Target, an adaptor protein from an unclassified Nitrospirota bacterium (possibly one domain of it): MPTEITTTGTDTGLDARVIVFNCECHTYQQVIALFCQYIPGMTSSKAFELAWEIDHDGEAVVFAGPLKQAEEIAAKLAGGGLRVAVQ

Starting binder, a nanobody (VHH) of 118 residues: QVKLEESGGGLVQAGGSLRLSCAASGSTSSIFMMGWFRQAPGKEREFVADIITADGFAYYADSVKGRFTIYRDNYKNTVYLQMNSLKPEDTAVYYCNAFDASILDNYWGQGTQVTVSS

In silico complex, binder last:
Amino acid sequence: MPTEITTTGTDTGLDARVIVFNCECHTYQQVIALFCQYIPGMTSSKAFELAWEIDHDGEAVVFAGPLKQAEEIAAKLAGGGLRVAVQ
Amino acid sequence: QVKLEESGGGLVQAGGSLRLSCAASGSTSSIFMMGWFRQAPGKEREFVADIITADGFAYYADSVKGRFTIYRDNYKNTVYLQMNSLKPEDTAVYYCNAFDASILDNYWGQGTQVTVSS
């Protein structure tokens, strides 16, 4: 089942951030494919870099932008089974 | 529904080279990336290299960077692994892999043996 999305964004001119967390629930290939499919402007090289960060650092910011867009992206990533938060 | 046919394995001296091939056939339109994994006796299968089908971006395990090159034939769903400067620790069964983005899961080849002798 998808993980519930936690939203803590602000409307002070700062971007909302979509954060993806490491988990044993997904393969490297699933993460890369979901990033390329659902994150606007994502390149293959950036997707691999982010997957590496998630694996080694435990998390990565994969999108920053308007709160509504961040929530839409997070919902799609969570629908694919990733652990996601919006901050 | 996707079949992967590997070739090119064999016995080679340390420092030598081999080129593996993997041809994908069947319903390949949703294949997002293709690549190679390997499994040595008594060890878990490990990632070697991947290539994104759409843009040709390639990614490598640290243990093979600079020695192995993955590339794709633009006319066919065929991927190659050029393996140079081979070491005895590269000895393994090499498996072709294709990741299907529509099902978020993989197809696997039957494997081809690569043996690197001292």

The site was a helical surface of the target, comprising Tyr28, Gln29, Gln30, Ile32, Ala33, Leu34, Cys36, Gln37, Ser44, Ser45 and Phe48. Residues are numbered sequentially along each chain, without an antibody scheme. All structures were predicted, and the binding outcomes were calculated from their interfaces rather than measured. Each mutant was made from, and compared with, the best design so far, called the incumbent.

## Mutant 1: Phe32Met

Phe32Met, in the binder's CDR1, was predicted to boost binding. Like the phenylalanine, the methionine packed against target Ile32, Ala33 and Cys36, and its flexible chain may have fitted this nonpolar patch more easily. Elsewhere, binder Asp50 gained a hydrogen bond to target Gln29 and binder Tyr59 reached target Ile32, while binder Ile52 left target Phe48. This mutant became the incumbent.

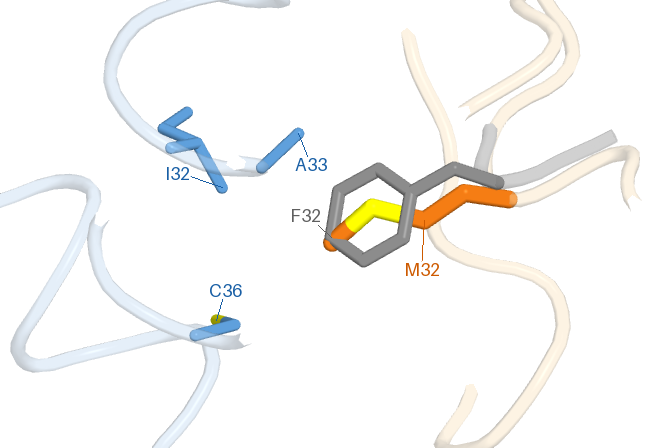
Phe32Met beside target Ile32, Ala33 and Cys36, with the old side chain gray, the new one orange and target residues blue. Each close-up shows one of several predicted models, with close polar atoms joined by dashes; some don't hold up in repeat predictions, and the text doesn't count them.

## Mutant 2: Ile52Leu/Asp55Thr

Ile52Leu/Asp55Thr, in CDR2, was strongly disfavored by the calculation. In the incumbent, Ile52 rested against target Ser44 and Asp55 hydrogen-bonded to it. The mutant could not be placed reliably on the target. Both mutations may have disturbed the fit around that serine, but their effects could not be separated.

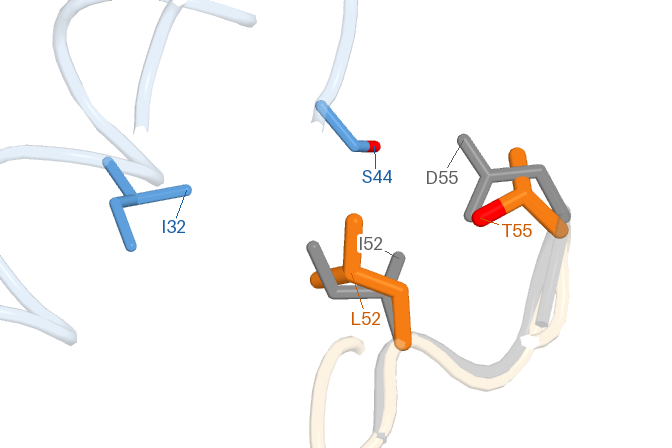
Ile52Leu/Asp55Thr laid onto the incumbent's pose, near target Ile32 and Ser44.

## Mutant 3: Met33Gln/Asp55Ser

Met33Gln/Asp55Ser was expected to be a much weaker binder. Met33, in CDR1, had lain against target Gln29 and Ile32, and Asp55 had bonded to target Ser44. No dependable complex emerged. A polar amide beside the target's isoleucine, or the loss of the carboxylate, could each have been responsible.

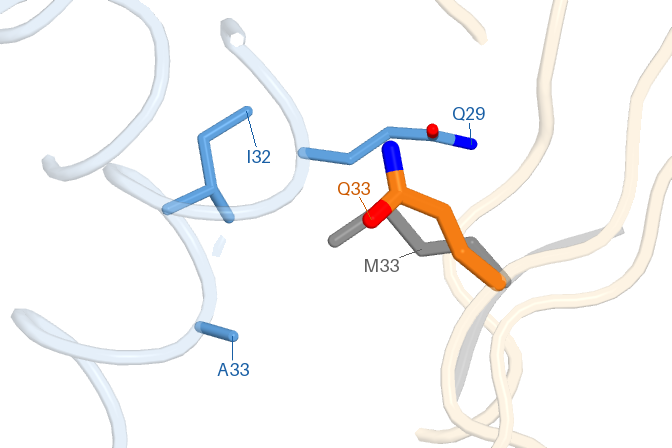
Met33Gln laid onto the incumbent's pose, near target Gln29, Ile32 and Ala33.

## Mutant 4: Phe57Leu/Phe99Trp

For Phe57Leu/Phe99Trp, the predicted effect was strongly negative. Phe57, in CDR2, had covered target Ser44, Ser45 and Phe48, while Phe99, in CDR3, had covered target Gln29, Gln30 and Ala33. With one ring removed and the other enlarged, the binding mode became uncertain, and this pair alone could not show which mattered.

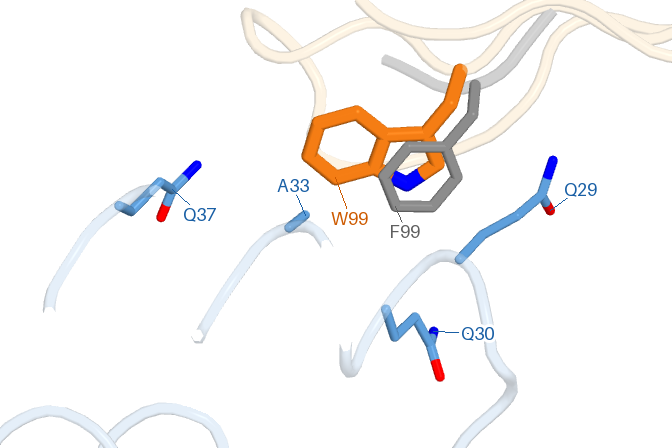
Phe99Trp laid onto the incumbent's pose, near target Gln29, Gln30, Ala33 and Gln37.

## Mutant 5: Phe99Pro

Phe99Pro was predicted to diminish binding sharply. The phenyl ring's packing on target Gln29, Gln30 and Ala33 gave way to an unresolved pose. Proline has little reach and restricts the backbone, so it may have both uncovered the helix and distorted CDR3.

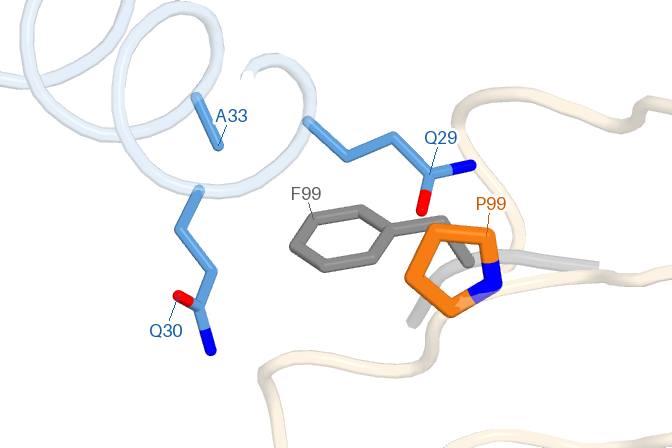
Phe99Pro laid onto the incumbent's pose, near target Gln29, Gln30 and Ala33.

## Mutant 6: Tyr59Glu

Tyr59Glu, in CDR2, was predicted to bind far more weakly. The tyrosine had packed against target Ile32 and Phe48, whereas the mutant found no convincing position. A charged carboxylate was probably a poor substitute for a ring on this hydrophobic surface.

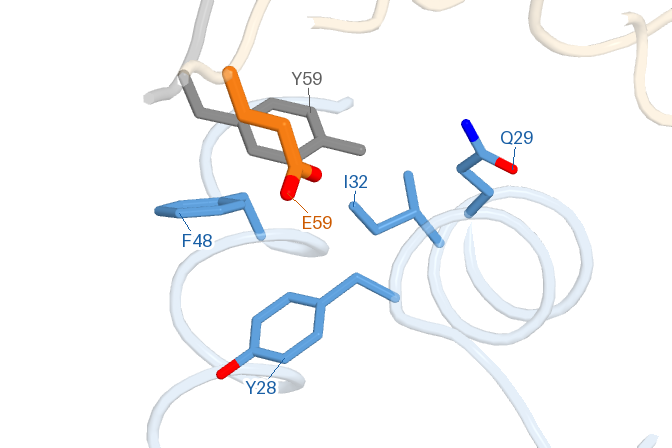
Tyr59Glu with target Tyr28, Gln29, Ile32 and Phe48.

## Mutant 7: Phe99Trp

Phe99Trp alone was heavily disfavored by the calculation. The indole still met target Gln30 and Ala33 but lost Gln29. Binder Leu104 also lost its backbone hydrogen bond to target Gln30 and its packing on target Leu34. The larger ring seemed to push the neighboring part of CDR3 off the helix.

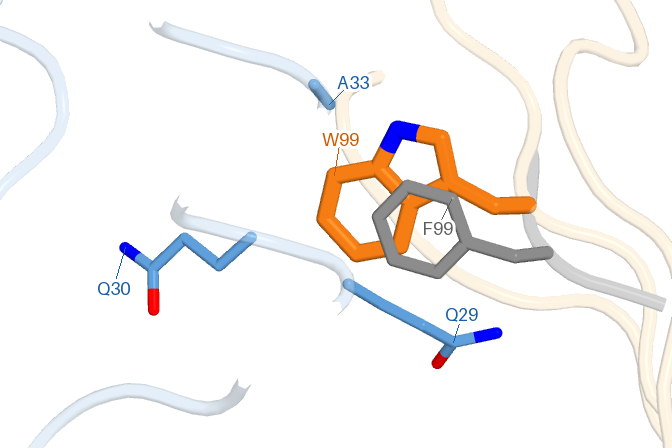
Phe99Trp with target Gln29, Gln30 and Ala33.

## Mutant 8: Asn106Ser

Asn106Ser, in CDR3, was expected to be a stronger binder. The asparagine had hydrogen-bonded to target Gln29, which the shorter serine only grazed, so the contacts did not explain the gain. That bond appeared dispensable, perhaps because binder Asp50 and Asn97 also engaged the glutamine. The new incumbent carried Met32 and Ser106.

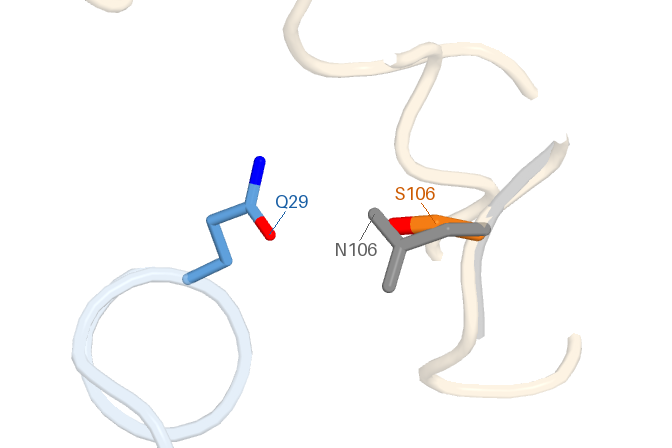
Asn106Ser with target Gln29.

## Mutant 9: Met33Leu/Phe57Trp

Met33Leu/Phe57Trp was predicted to diminish binding greatly, and its placement was unreliable. Met33 had packed on target Gln29 and Ile32, and Phe57 on target Ser44, Ser45 and Phe48. Both replacements were hydrophobic, suggesting that shape mattered at one position or both.

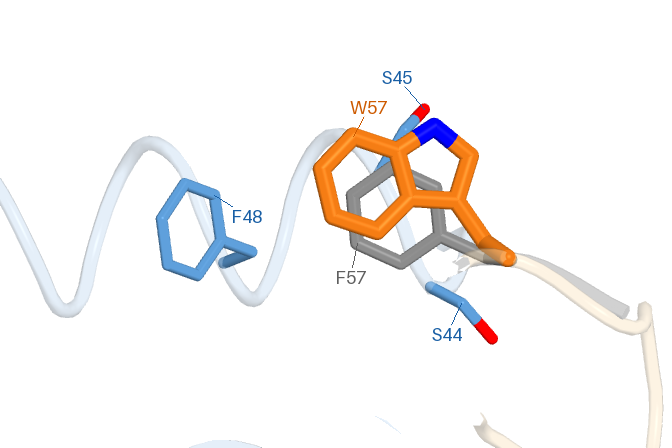
Phe57Trp laid onto the incumbent's pose, near target Ser44, Ser45 and Phe48.

## Mutant 10: Phe99Ile

The predicted effect of Phe99Ile was large and negative. No trustworthy pose replaced the one in which the ring lay over target Gln29, Gln30 and Ala33. Isoleucine is nonpolar but branched and shorter, and probably could not reproduce that flat contact.

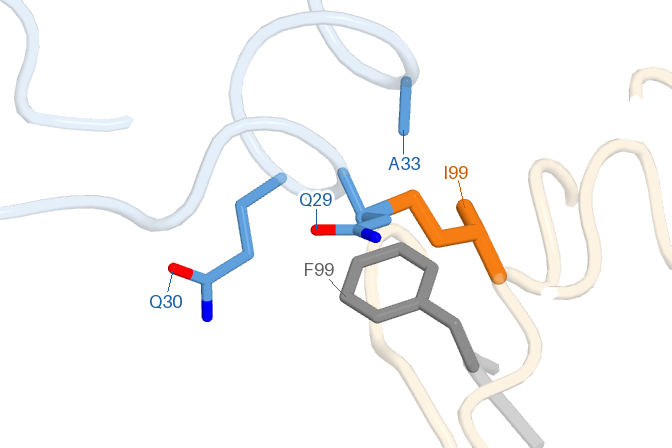
Phe99Ile with target Gln29, Gln30 and Ala33.

## Mutant 11: Phe57Asn/Ser106Lys

Phe57Asn/Ser106Lys was expected to be a far weaker binder, with no clear docking position. A small amide replaced the ring against target Ser44, Ser45 and Phe48, and a long cation replaced a serine that had hardly reached target Gln29. Losing the ring was a plausible cause, though the lysine could have contributed.

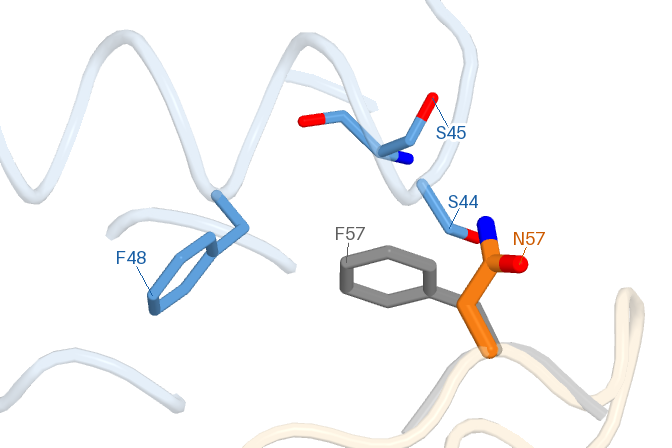
Phe57Asn laid onto the incumbent's pose, near target Ser44, Ser45 and Phe48.

## Mutant 12: Ile52Val/Thr53Leu

Ile52Val/Thr53Leu, in CDR2, was favored by the calculation. Valine kept the isoleucine's packing on target Ser44, and neither residue at position 53 touched the target consistently. The contacts therefore offered no explanation, and neither mutation could be credited alone. Both joined Met32 and Ser106 in the incumbent.

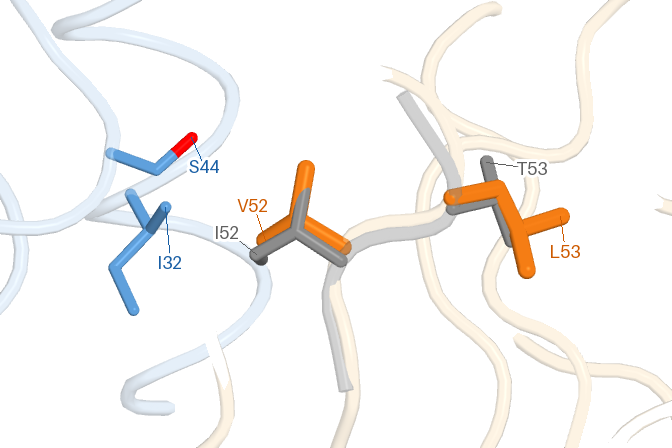
Ile52Val/Thr53Leu with target Ile32 and Ser44.

## Mutant 13: Phe57Tyr/Leu104Ile

Phe57Tyr/Leu104Ile was predicted to bind more weakly. Tyr57 kept the packing on target Ser44, Ser45 and Phe48. Ile104 retained the backbone hydrogen bond to target Gln30 and the contact with target Leu34, and added packing on Gln30. No lost contact accounted for the decline, which could have come from the added hydroxyl or the altered branching.

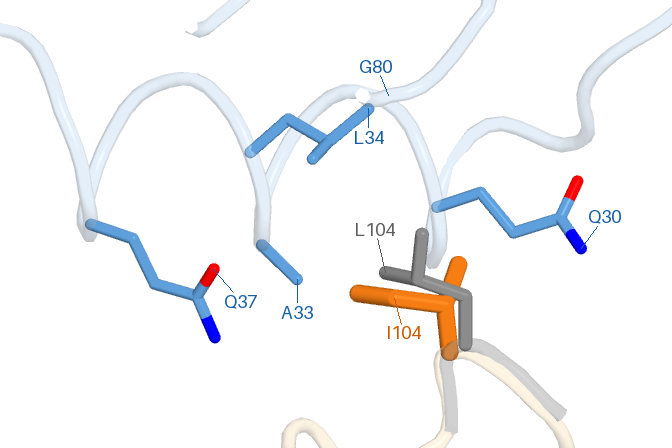
Leu104Ile with target Gln30, Ala33, Leu34, Gln37 and Gly80.

## Mutant 14: Val52Gln

Val52Gln was strongly disfavored by the calculation. Glutamine still packed on target Ser44, but binder Met32 lost touch with target Cys36. The longer, polar side chain may have unsettled the neighboring packing in a space better suited to a compact nonpolar group.

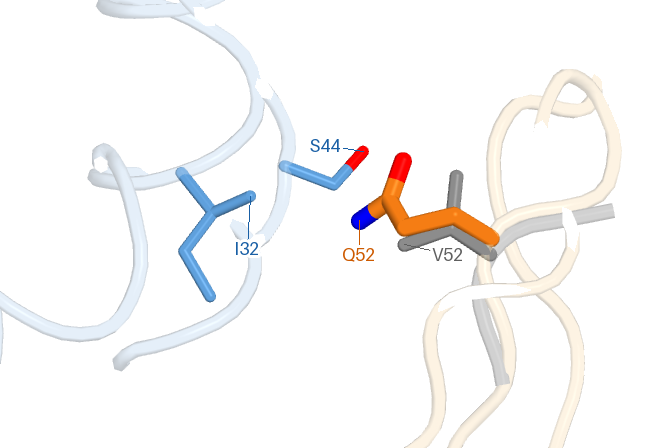
Val52Gln with target Ile32 and Ser44.

## Mutant 15: Asp55Tyr

Asp55Tyr was predicted to diminish binding substantially. The hydrogen bond to target Ser44 was replaced by packing on target Phe48, and the pose shifted. Binder Met32 moved from target Ala33 and Cys36 to Ser44 and Phe48, while binder Met33 traded target Ile32 for Tyr28. The aspartate had probably helped hold the original alignment.

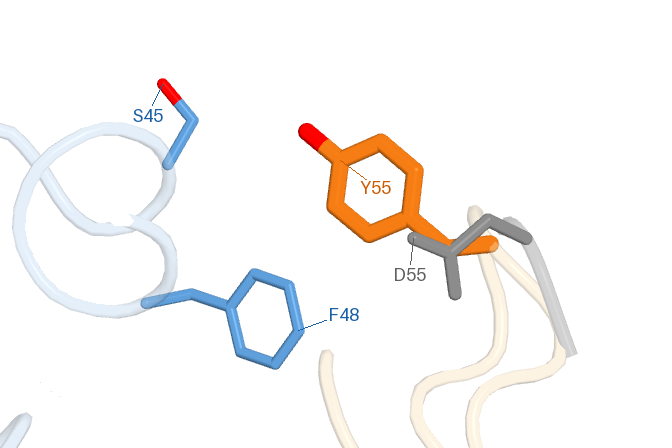
Asp55Tyr near target Ser45 and Phe48, with the old binder laid onto the new pose.

## Mutant 16: Tyr59Asp/Phe99Tyr

For Tyr59Asp/Phe99Tyr, the predicted effect was severely negative, and the complex was poorly defined. Tyr59 had packed on target Ile32 and Phe48, and Phe99 on target Gln29, Gln30 and Ala33. Given the Tyr59Glu result, the acid may have been enough to cause this, leaving the effect of Tyr99 unknown.

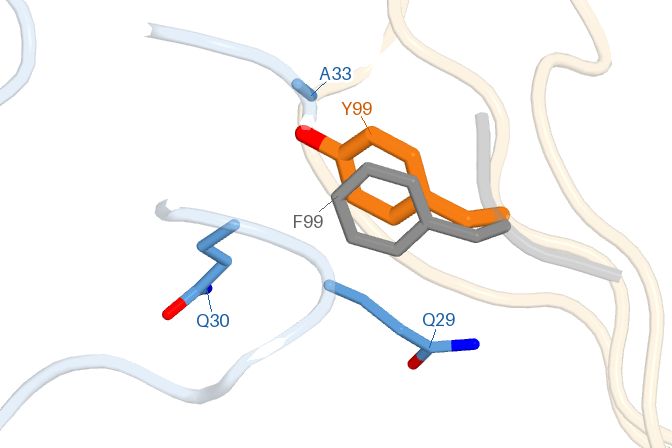
Phe99Tyr laid onto the incumbent's pose, near target Gln29, Gln30 and Ala33.

## Mutant 17: Asn97Leu

Asn97Leu, in CDR3, was expected to be a much weaker binder and yielded no credible pose. Leucine is close to asparagine in size but cannot form its side-chain hydrogen bond to target Gln29. Unlike the bond from position 106, this one appeared important.

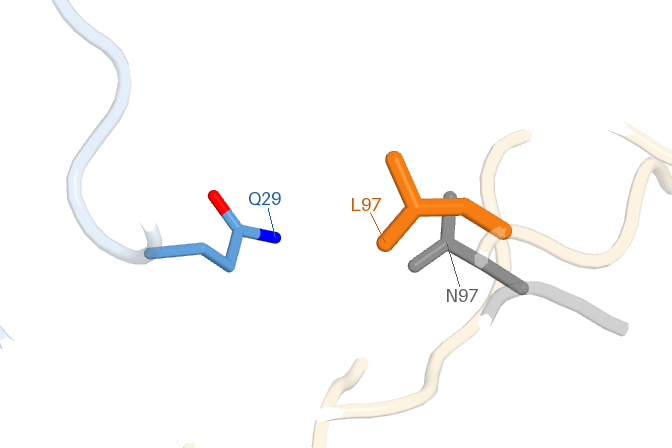
Asn97Leu with target Gln29.

## Mutant 18: Phe57Ile

Phe57Ile was predicted to bind far more weakly. Isoleucine only brushed target Ser44 and Ser45 and no longer reached Phe48, while binder Tyr59 came away from target Ile32. A shorter aliphatic group apparently could not span the surface that the ring had covered.

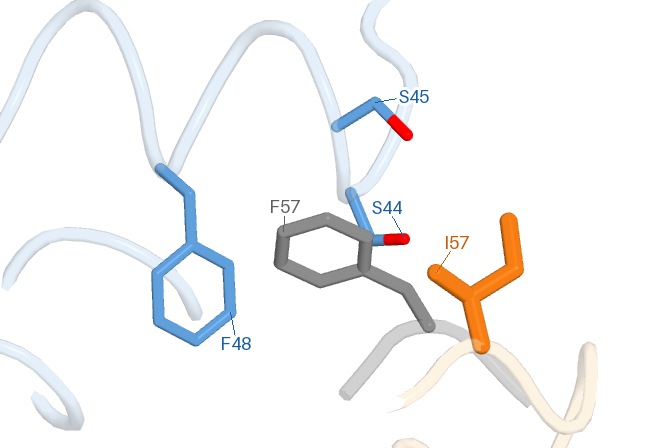
Phe57Ile with target Ser44, Ser45 and Phe48.

## Mutant 19: Phe57Ser

Phe57Ser was heavily disfavored by the calculation. Serine exchanged the ring's packing for a hydrogen bond to target Ser44. Binder Tyr59 gained a bond to the backbone of target Ser45 but lost target Ile32, and binder Ser106 bonded to target Gln29. These polar gains seemingly could not repay the lost packing.

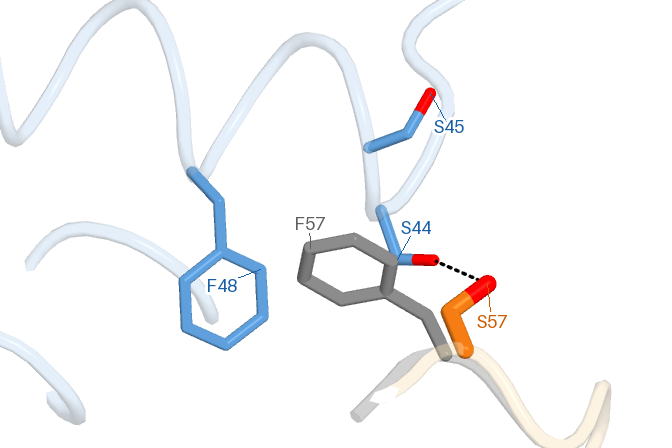
Phe57Ser with target Ser44, Ser45 and Phe48.

## The final design

The best design was mutant 12, carrying Phe32Met/Ile52Val/Thr53Leu/Asn106Ser. It was predicted to bind much more tightly than the starting nanobody, with a confidently modelled interface.

Final sequence: QVKLEESGGGLVQAGGSLRLSCAASGSTSSIMMMGWFRQAPGKEREFVADIVLADGFAYYADSVKGRFTIYRDNYKNTVYLQMNSLKPEDTAVYYCNAFDASILDSYWGQGTQVTVSS

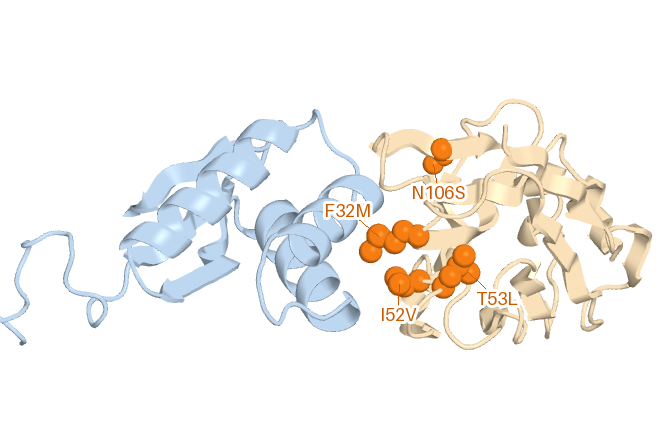
The final complex, with the target pale blue, the binder pale orange and the side chains that differ from the start as orange spheres.

## What the target wants

The predictions favored aromatic rings at binder positions 57, 59 and 99: Phe57 over target Ser44, Ser45 and Phe48, Tyr59 against target Ile32 and Phe48, and Phe99 over target Gln29, Gln30 and Ala33. Methionine was preferred to phenylalanine at binder position 32, ending up against target Ala33 and Cys36. Binder Met33 packed on target Gln29 and Ile32, though it was only replaced in double mutants. A compact nonpolar residue suited binder position 52, beside target Ser44.

The favored designs also kept hydrogen bonds from binder Asp50 and Asn97 to target Gln29, from binder Asp55 to target Ser44, and from the backbone of binder Leu104 to target Gln30. A small serine was preferred to asparagine at position 106.

On the binder, the calculations argued against isoleucine or serine at 57, an acid at 59, tryptophan, proline or isoleucine at 99, glutamine at 52, tyrosine at 55 and leucine at 97. Overall, they favored preserving the shapes of the rings and the polar anchors at 55 and 97 over simply adding contacts.